# Mutating a minibinder against an Apibacter MarR family regulator

The target is a MarR family winged helix-turn-helix transcriptional regulator from Apibacter.

Target sequence: MKNRITIDYILRSTWLSIQKMYNEEAIHFGATMSGAFTLLSIDPKKGTPSSSLGPKMGIAATSLSRTLNDLEQRKLIKRTTSKEDKRSIIISLTHEGLRMRDISKQYVKEFHHTIEKEIPMDKLTIFYDVMDEINRIITKKRMKKNEKTH

Starting binder sequence: SFFSFSSSSDYDADDVPLLAVFALEAFGDGSVDVSSFVDLFLSAYLASGSSIDEEEDQELARRLEEAGRRGDSAEALNVMQRLLRRAARRR

All structures and binding outcomes here are computational predictions, and none has been measured.

## Design 1: Asp14→Asn and Arg85→Gln

Asp14→Asn in binder helix 1 and Arg85→Gln in helix 4 were together predicted to be damaging relative to the starting binder, the initial reference. Asp14 had formed a salt bridge with target Lys109. Arg85 had formed one with target Asp132, while lying against Tyr128 and hydrogen-bonding to its backbone. Neutral amides cannot make salt bridges, which may explain why the mutant could not be placed reliably on the target.

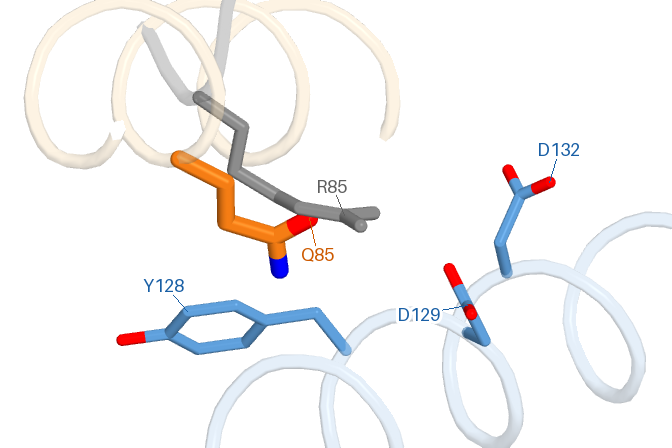
Arg85→Gln near target Tyr128, Asp129 and Asp132, with the old side chain in gray, the new one in orange and target residues in blue. Throughout, dashed lines are the polar contacts of just the one model drawn; the discussion ignores those that don't recur across predictions.

## Design 2: Leu24→Phe and Arg82→Asp

The prediction for Leu24→Phe in helix 1 with Arg82→Asp in helix 4 was damaging. Leu24 had rested against target Trp15, and Arg82 had only grazed target Asp132. No dependable binding arrangement emerged. The phenyl ring may have crowded the tryptophan, or the new carboxylate may have repelled Asp132.

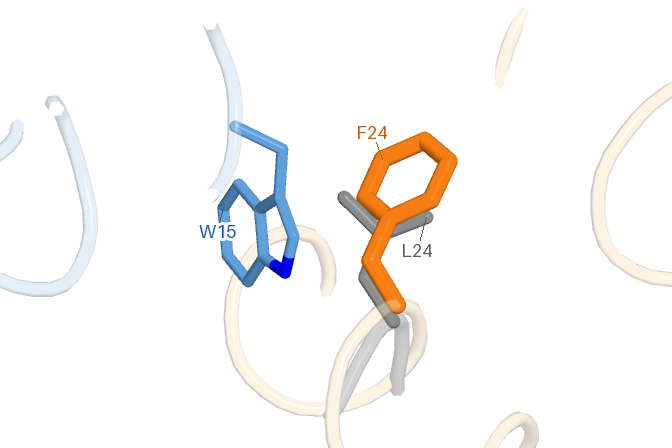
Leu24→Phe beside target Trp15.

## Design 3: Arg85→Tyr

Arg85→Tyr was predicted to be tolerated, with essentially no change, so the reference stayed the same. The tyrosine gave up arginine's salt bridge and backbone hydrogen bond but lay against target Tyr128, Met131 and Asp132. Binder Arg82 took over the salt bridge to Asp132. Broader packing and this substitute charge pair plausibly offset the losses.

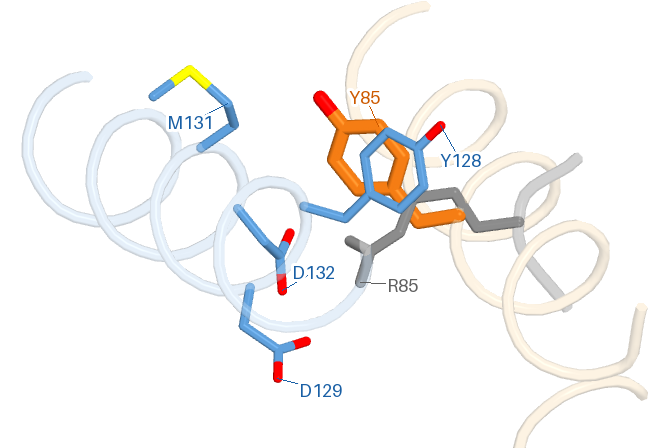
Arg85→Tyr among target Tyr128, Asp129, Met131 and Asp132.

## Design 4: Arg85→Lys

Arg85→Lys was predicted to be damaging. Although lysine kept the positive charge, the model found no convincing complex. Lysine lacks the flat guanidinium group that can both lie against target Tyr128 and donate hydrogen bonds in several directions. Since tyrosine had been tolerated, a long side chain with a planar end may matter more here than charge.

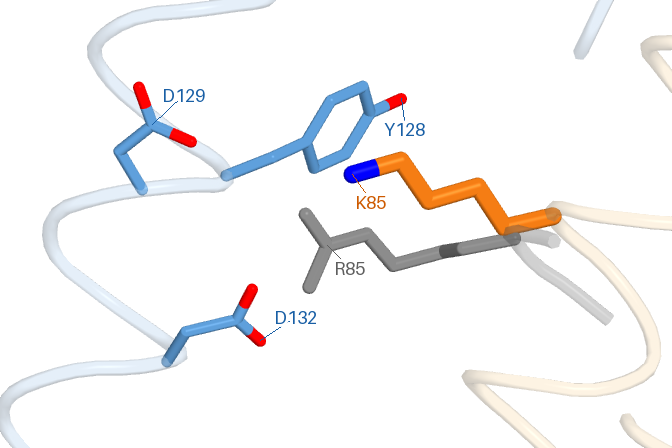
Arg85→Lys near target Tyr128, Asp129 and Asp132.

## Design 5: Asp14→Asn and Ala74→Arg

Combining Asp14→Asn with Ala74→Arg in helix 4 gave a damaging prediction. Asparagine removed the charge that had paired with target Lys109. Ala74 had been at the fringe of target Arg142, where another arginine could bring repulsion and bulk. Either mutation might account for the uncertain placement of the binder.

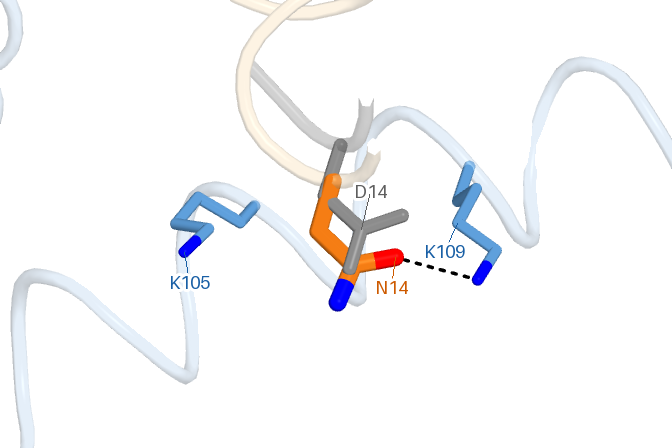
Asp14→Asn near target Lys105 and Lys109.

## Design 6: Asp15→Val and Arg85→Ile

Asp15→Val in helix 1, paired with Arg85→Ile, was predicted to be damaging. Asp15 had touched target Leu40 and formed a salt bridge with Lys105. The branched hydrocarbon replacements could pair with neither Lys105 nor, at position 85, target Asp132, and both suit helices less well than unbranched chains such as arginine. The complex was left unresolved.

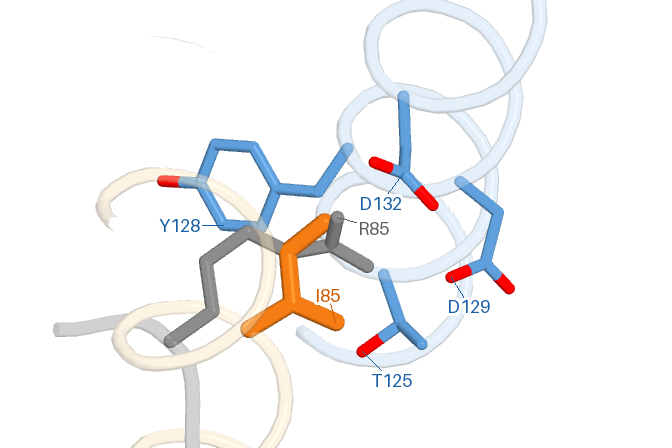
Arg85→Ile near target Thr125, Tyr128, Asp129 and Asp132.

## Design 7: Arg85→Gln

On its own, Arg85→Gln was also predicted to be damaging, so this mutation could have sufficed to spoil design 1. No reliable arrangement was found. Glutamine can hydrogen-bond, but it probably offered too little reach and flat surface to replace arginine against target Tyr128 and Asp132.

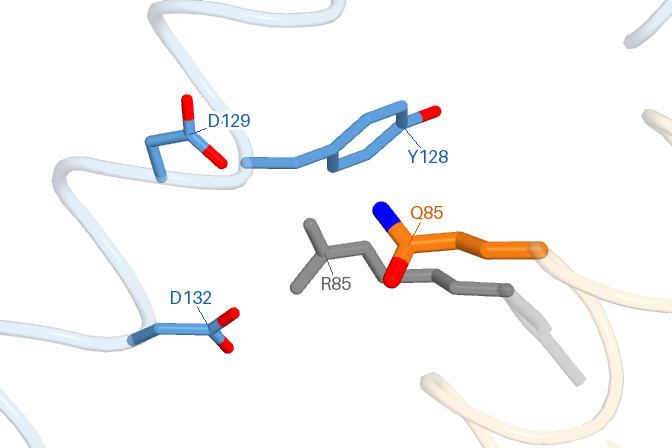
Arg85→Gln beside target Tyr128, Asp129 and Asp132.

## Design 8: Asp12→Met and Leu24→Glu

Asp12→Met, in the loop before helix 1, and Leu24→Glu were jointly predicted to be damaging. Methionine could not maintain Asp12's salt bridge with target Lys105, and glutamate put a charge where leucine had covered target Trp15. Both were plausible mismatches, but with no trustworthy model of the complex their effects could not be separated.

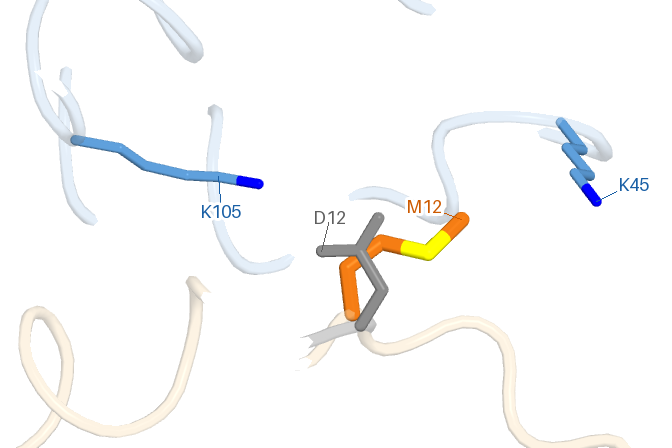
Asp12→Met near target Lys45 and Lys105.

## Design 9: Asp15→Thr

The single mutation Asp15→Thr was predicted to be damaging. Threonine might still have touched target Leu40, but it could not form aspartate's salt bridge with Lys105, and the binder's position became uncertain. As with valine in design 6, the lost charge was a likely cause, although branching close to the helix backbone could also have contributed.

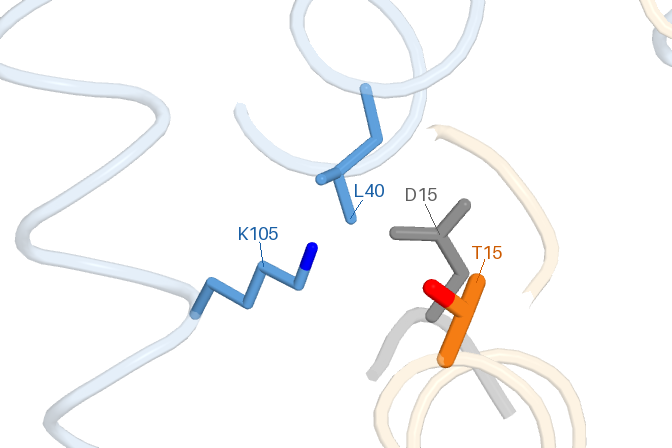
Asp15→Thr beside target Leu40 and Lys105.

## Design 10: Asp14→Ala and Ala74→Gly

For Asp14→Ala with Ala74→Gly, the predicted effect was damaging. Alanine removed the partner of target Lys109, while glycine may have loosened helix 4 near target Arg142. No credible complex resulted. Every design lacking Asp14 had fared worse, but each carried a second mutation, so its importance remained an inference.

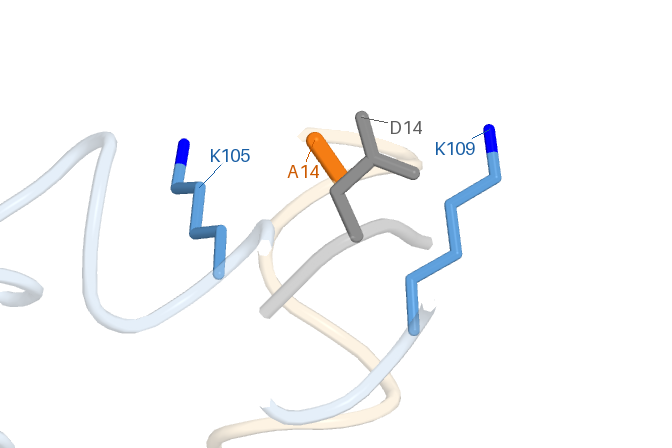
Asp14→Ala near target Lys105 and Lys109.

## Design 11: Ala26→Leu

Ala26→Leu in helix 1 was predicted to be advantageous, and this design became the reference. Alanine had made no consistent contact, whereas leucine reached target Phe37. It probably helped by covering more of an aromatic ring already met by binder Leu19, Phe22, Phe37 and Leu40. Elsewhere, binder Gln81 gained a hydrogen bond to target Asn135.

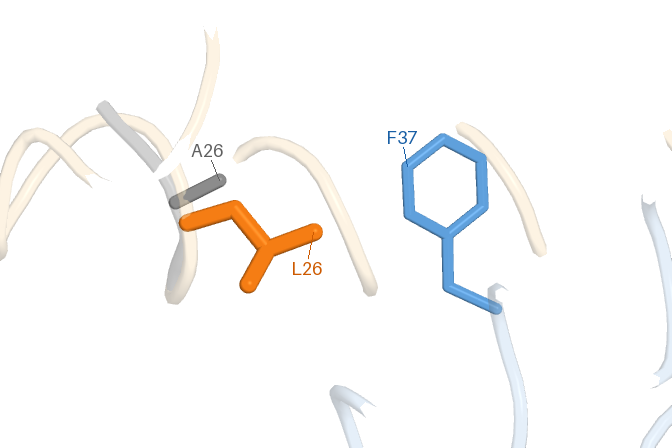
Ala26→Leu beside target Phe37.

## Design 12: Ser9→Ala and Glu25→Phe

Ser9→Ala in the N-terminal loop and Glu25→Phe in helix 1 were predicted to be strongly advantageous, and both were carried into the new reference. Position 9 had no lasting target contact before or after. In the previous reference, Glu25 had rested only on target Met33, whereas phenylalanine spread across Trp15, Gln19, Tyr22 and Met33. An aromatic ring suits this largely nonpolar patch and was the likelier source of the gain, though it was not tested alone. Binder Leu18 also gained contact with target Leu40, while the Val21 contact with target Met33 and the Gln81 hydrogen bond disappeared.

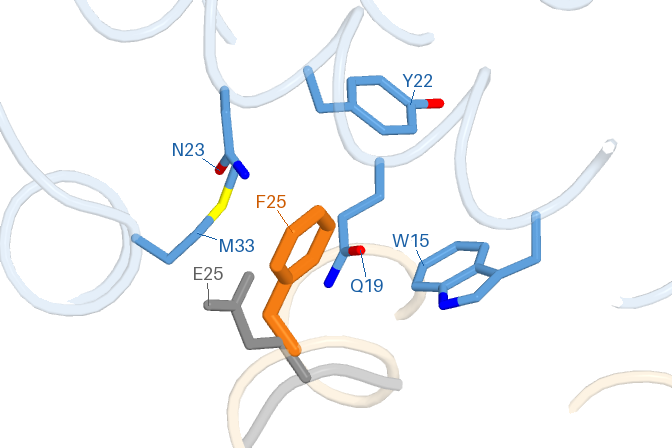
Glu25→Phe among target Trp15, Gln19, Tyr22, Asn23 and Met33.

## Design 13: Leu19→Pro

Leu19→Pro in helix 1 was predicted to be severely damaging. Leucine had nestled against target Phe37 and Leu40. Proline has less reach and lacks the backbone NH needed for helical hydrogen bonding, so it may have both removed packing and distorted the main binding helix. The mutant could not be positioned with any certainty.

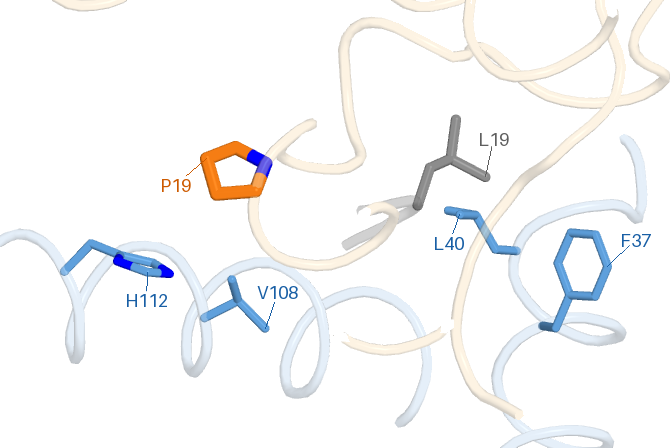
Leu19→Pro, laid onto the earlier design's pose, with target Phe37, Leu40, Val108 and His112.

## Design 14: Asp10→Ser and Phe25→Glu

Asp10→Ser in the N-terminal loop, together with Phe25→Glu, was predicted to be strongly damaging. Serine removed a negative charge near target Asp43 and hydrogen-bonded to Lys56, both seemingly helpful changes. Glu25, however, kept only target Met33, losing Trp15, Gln19 and Tyr22, while binder Val21 regained Met33. This mirrored design 12 and again pointed to the ring at position 25, although serine's share remained unknown.

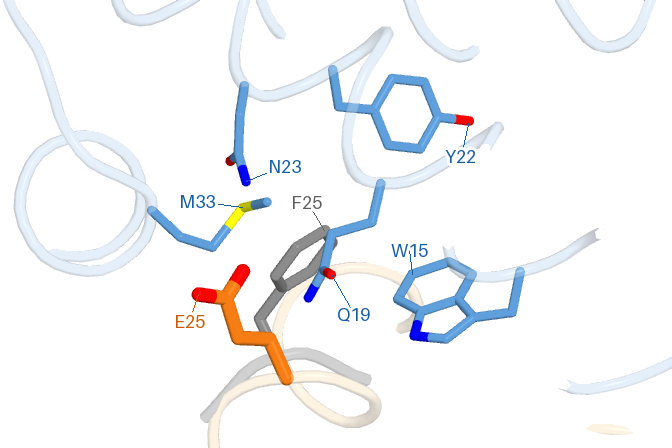
Phe25→Glu among target Trp15, Gln19, Tyr22, Asn23 and Met33.

## Design 15: Pro17→Val and Leu40→Phe

Pro17→Val in helix 1 and Leu40→Phe in helix 2 were predicted to be advantageous, and both were kept. Proline had brushed target Val108 and Lys109, and valine brushed only Val108, so any benefit there may have come from a more regular helix. Binder Leu40 had contacted target Phe37 and Met57; the larger phenylalanine kept Phe37 and exchanged Met57 for Ser41 and Lys56.

Binder Tyr11 traded its previous contacts with target Ser41 for hydrogen bonds to Lys56 and the Leu40 backbone, and binder Asp12 recovered its salt bridge with Lys105. Neither mutation could be credited alone.

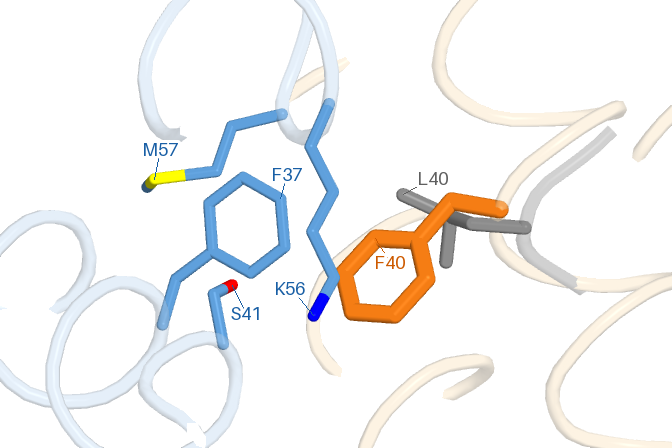
Leu40→Phe among target Phe37, Ser41, Lys56 and Met57.

## The final design

Design 15 was the best overall, carrying Ser9→Ala, Pro17→Val, Glu25→Phe, Ala26→Leu and Leu40→Phe. Its interface was modelled with confidence, and it was predicted to bind far better than the starting binder.

Final binder sequence: SFFSFSSSADYDADDVVLLAVFALFLFGDGSVDVSSFVDFFLSAYLASGSSIDEEEDQELARRLEEAGRRGDSAEALNVMQRLLRRAARRR

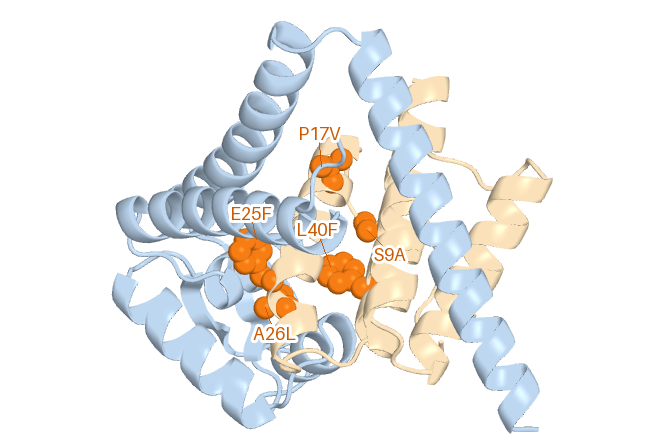
The final complex, with the target in pale blue, the binder in pale orange and side chains that differ from the start as orange spheres.

## What this target wants from a binder

The predictions favor a broad hydrophobic core. Binder Leu19, Phe22, Leu26, Phe37 and Phe40 surrounded target Phe37, while Tyr11, Leu18, Leu19 and Phe22 covered target Leu40. An aromatic ring at binder position 25 appeared to suit target Trp15, Gln19, Tyr22 and Met33, with binder Val21 and Leu24 alongside.

At the rim, they favor acidic side chains at binder positions 12, 14 and 15, facing target Arg101, Lys105 and Lys109, with the most direct evidence for Asp15. Position 85, opposite target Tyr128 and Asp132, accepted arginine or tyrosine. Binder Asp33's backbone bond to target Gly58 and Asp72's salt bridge to target Arg142 persisted but were not tested.

The predictions argue against neutralizing the acidic cluster, placing glutamate at position 25, introducing proline at position 19, or using lysine or glutamine at position 85.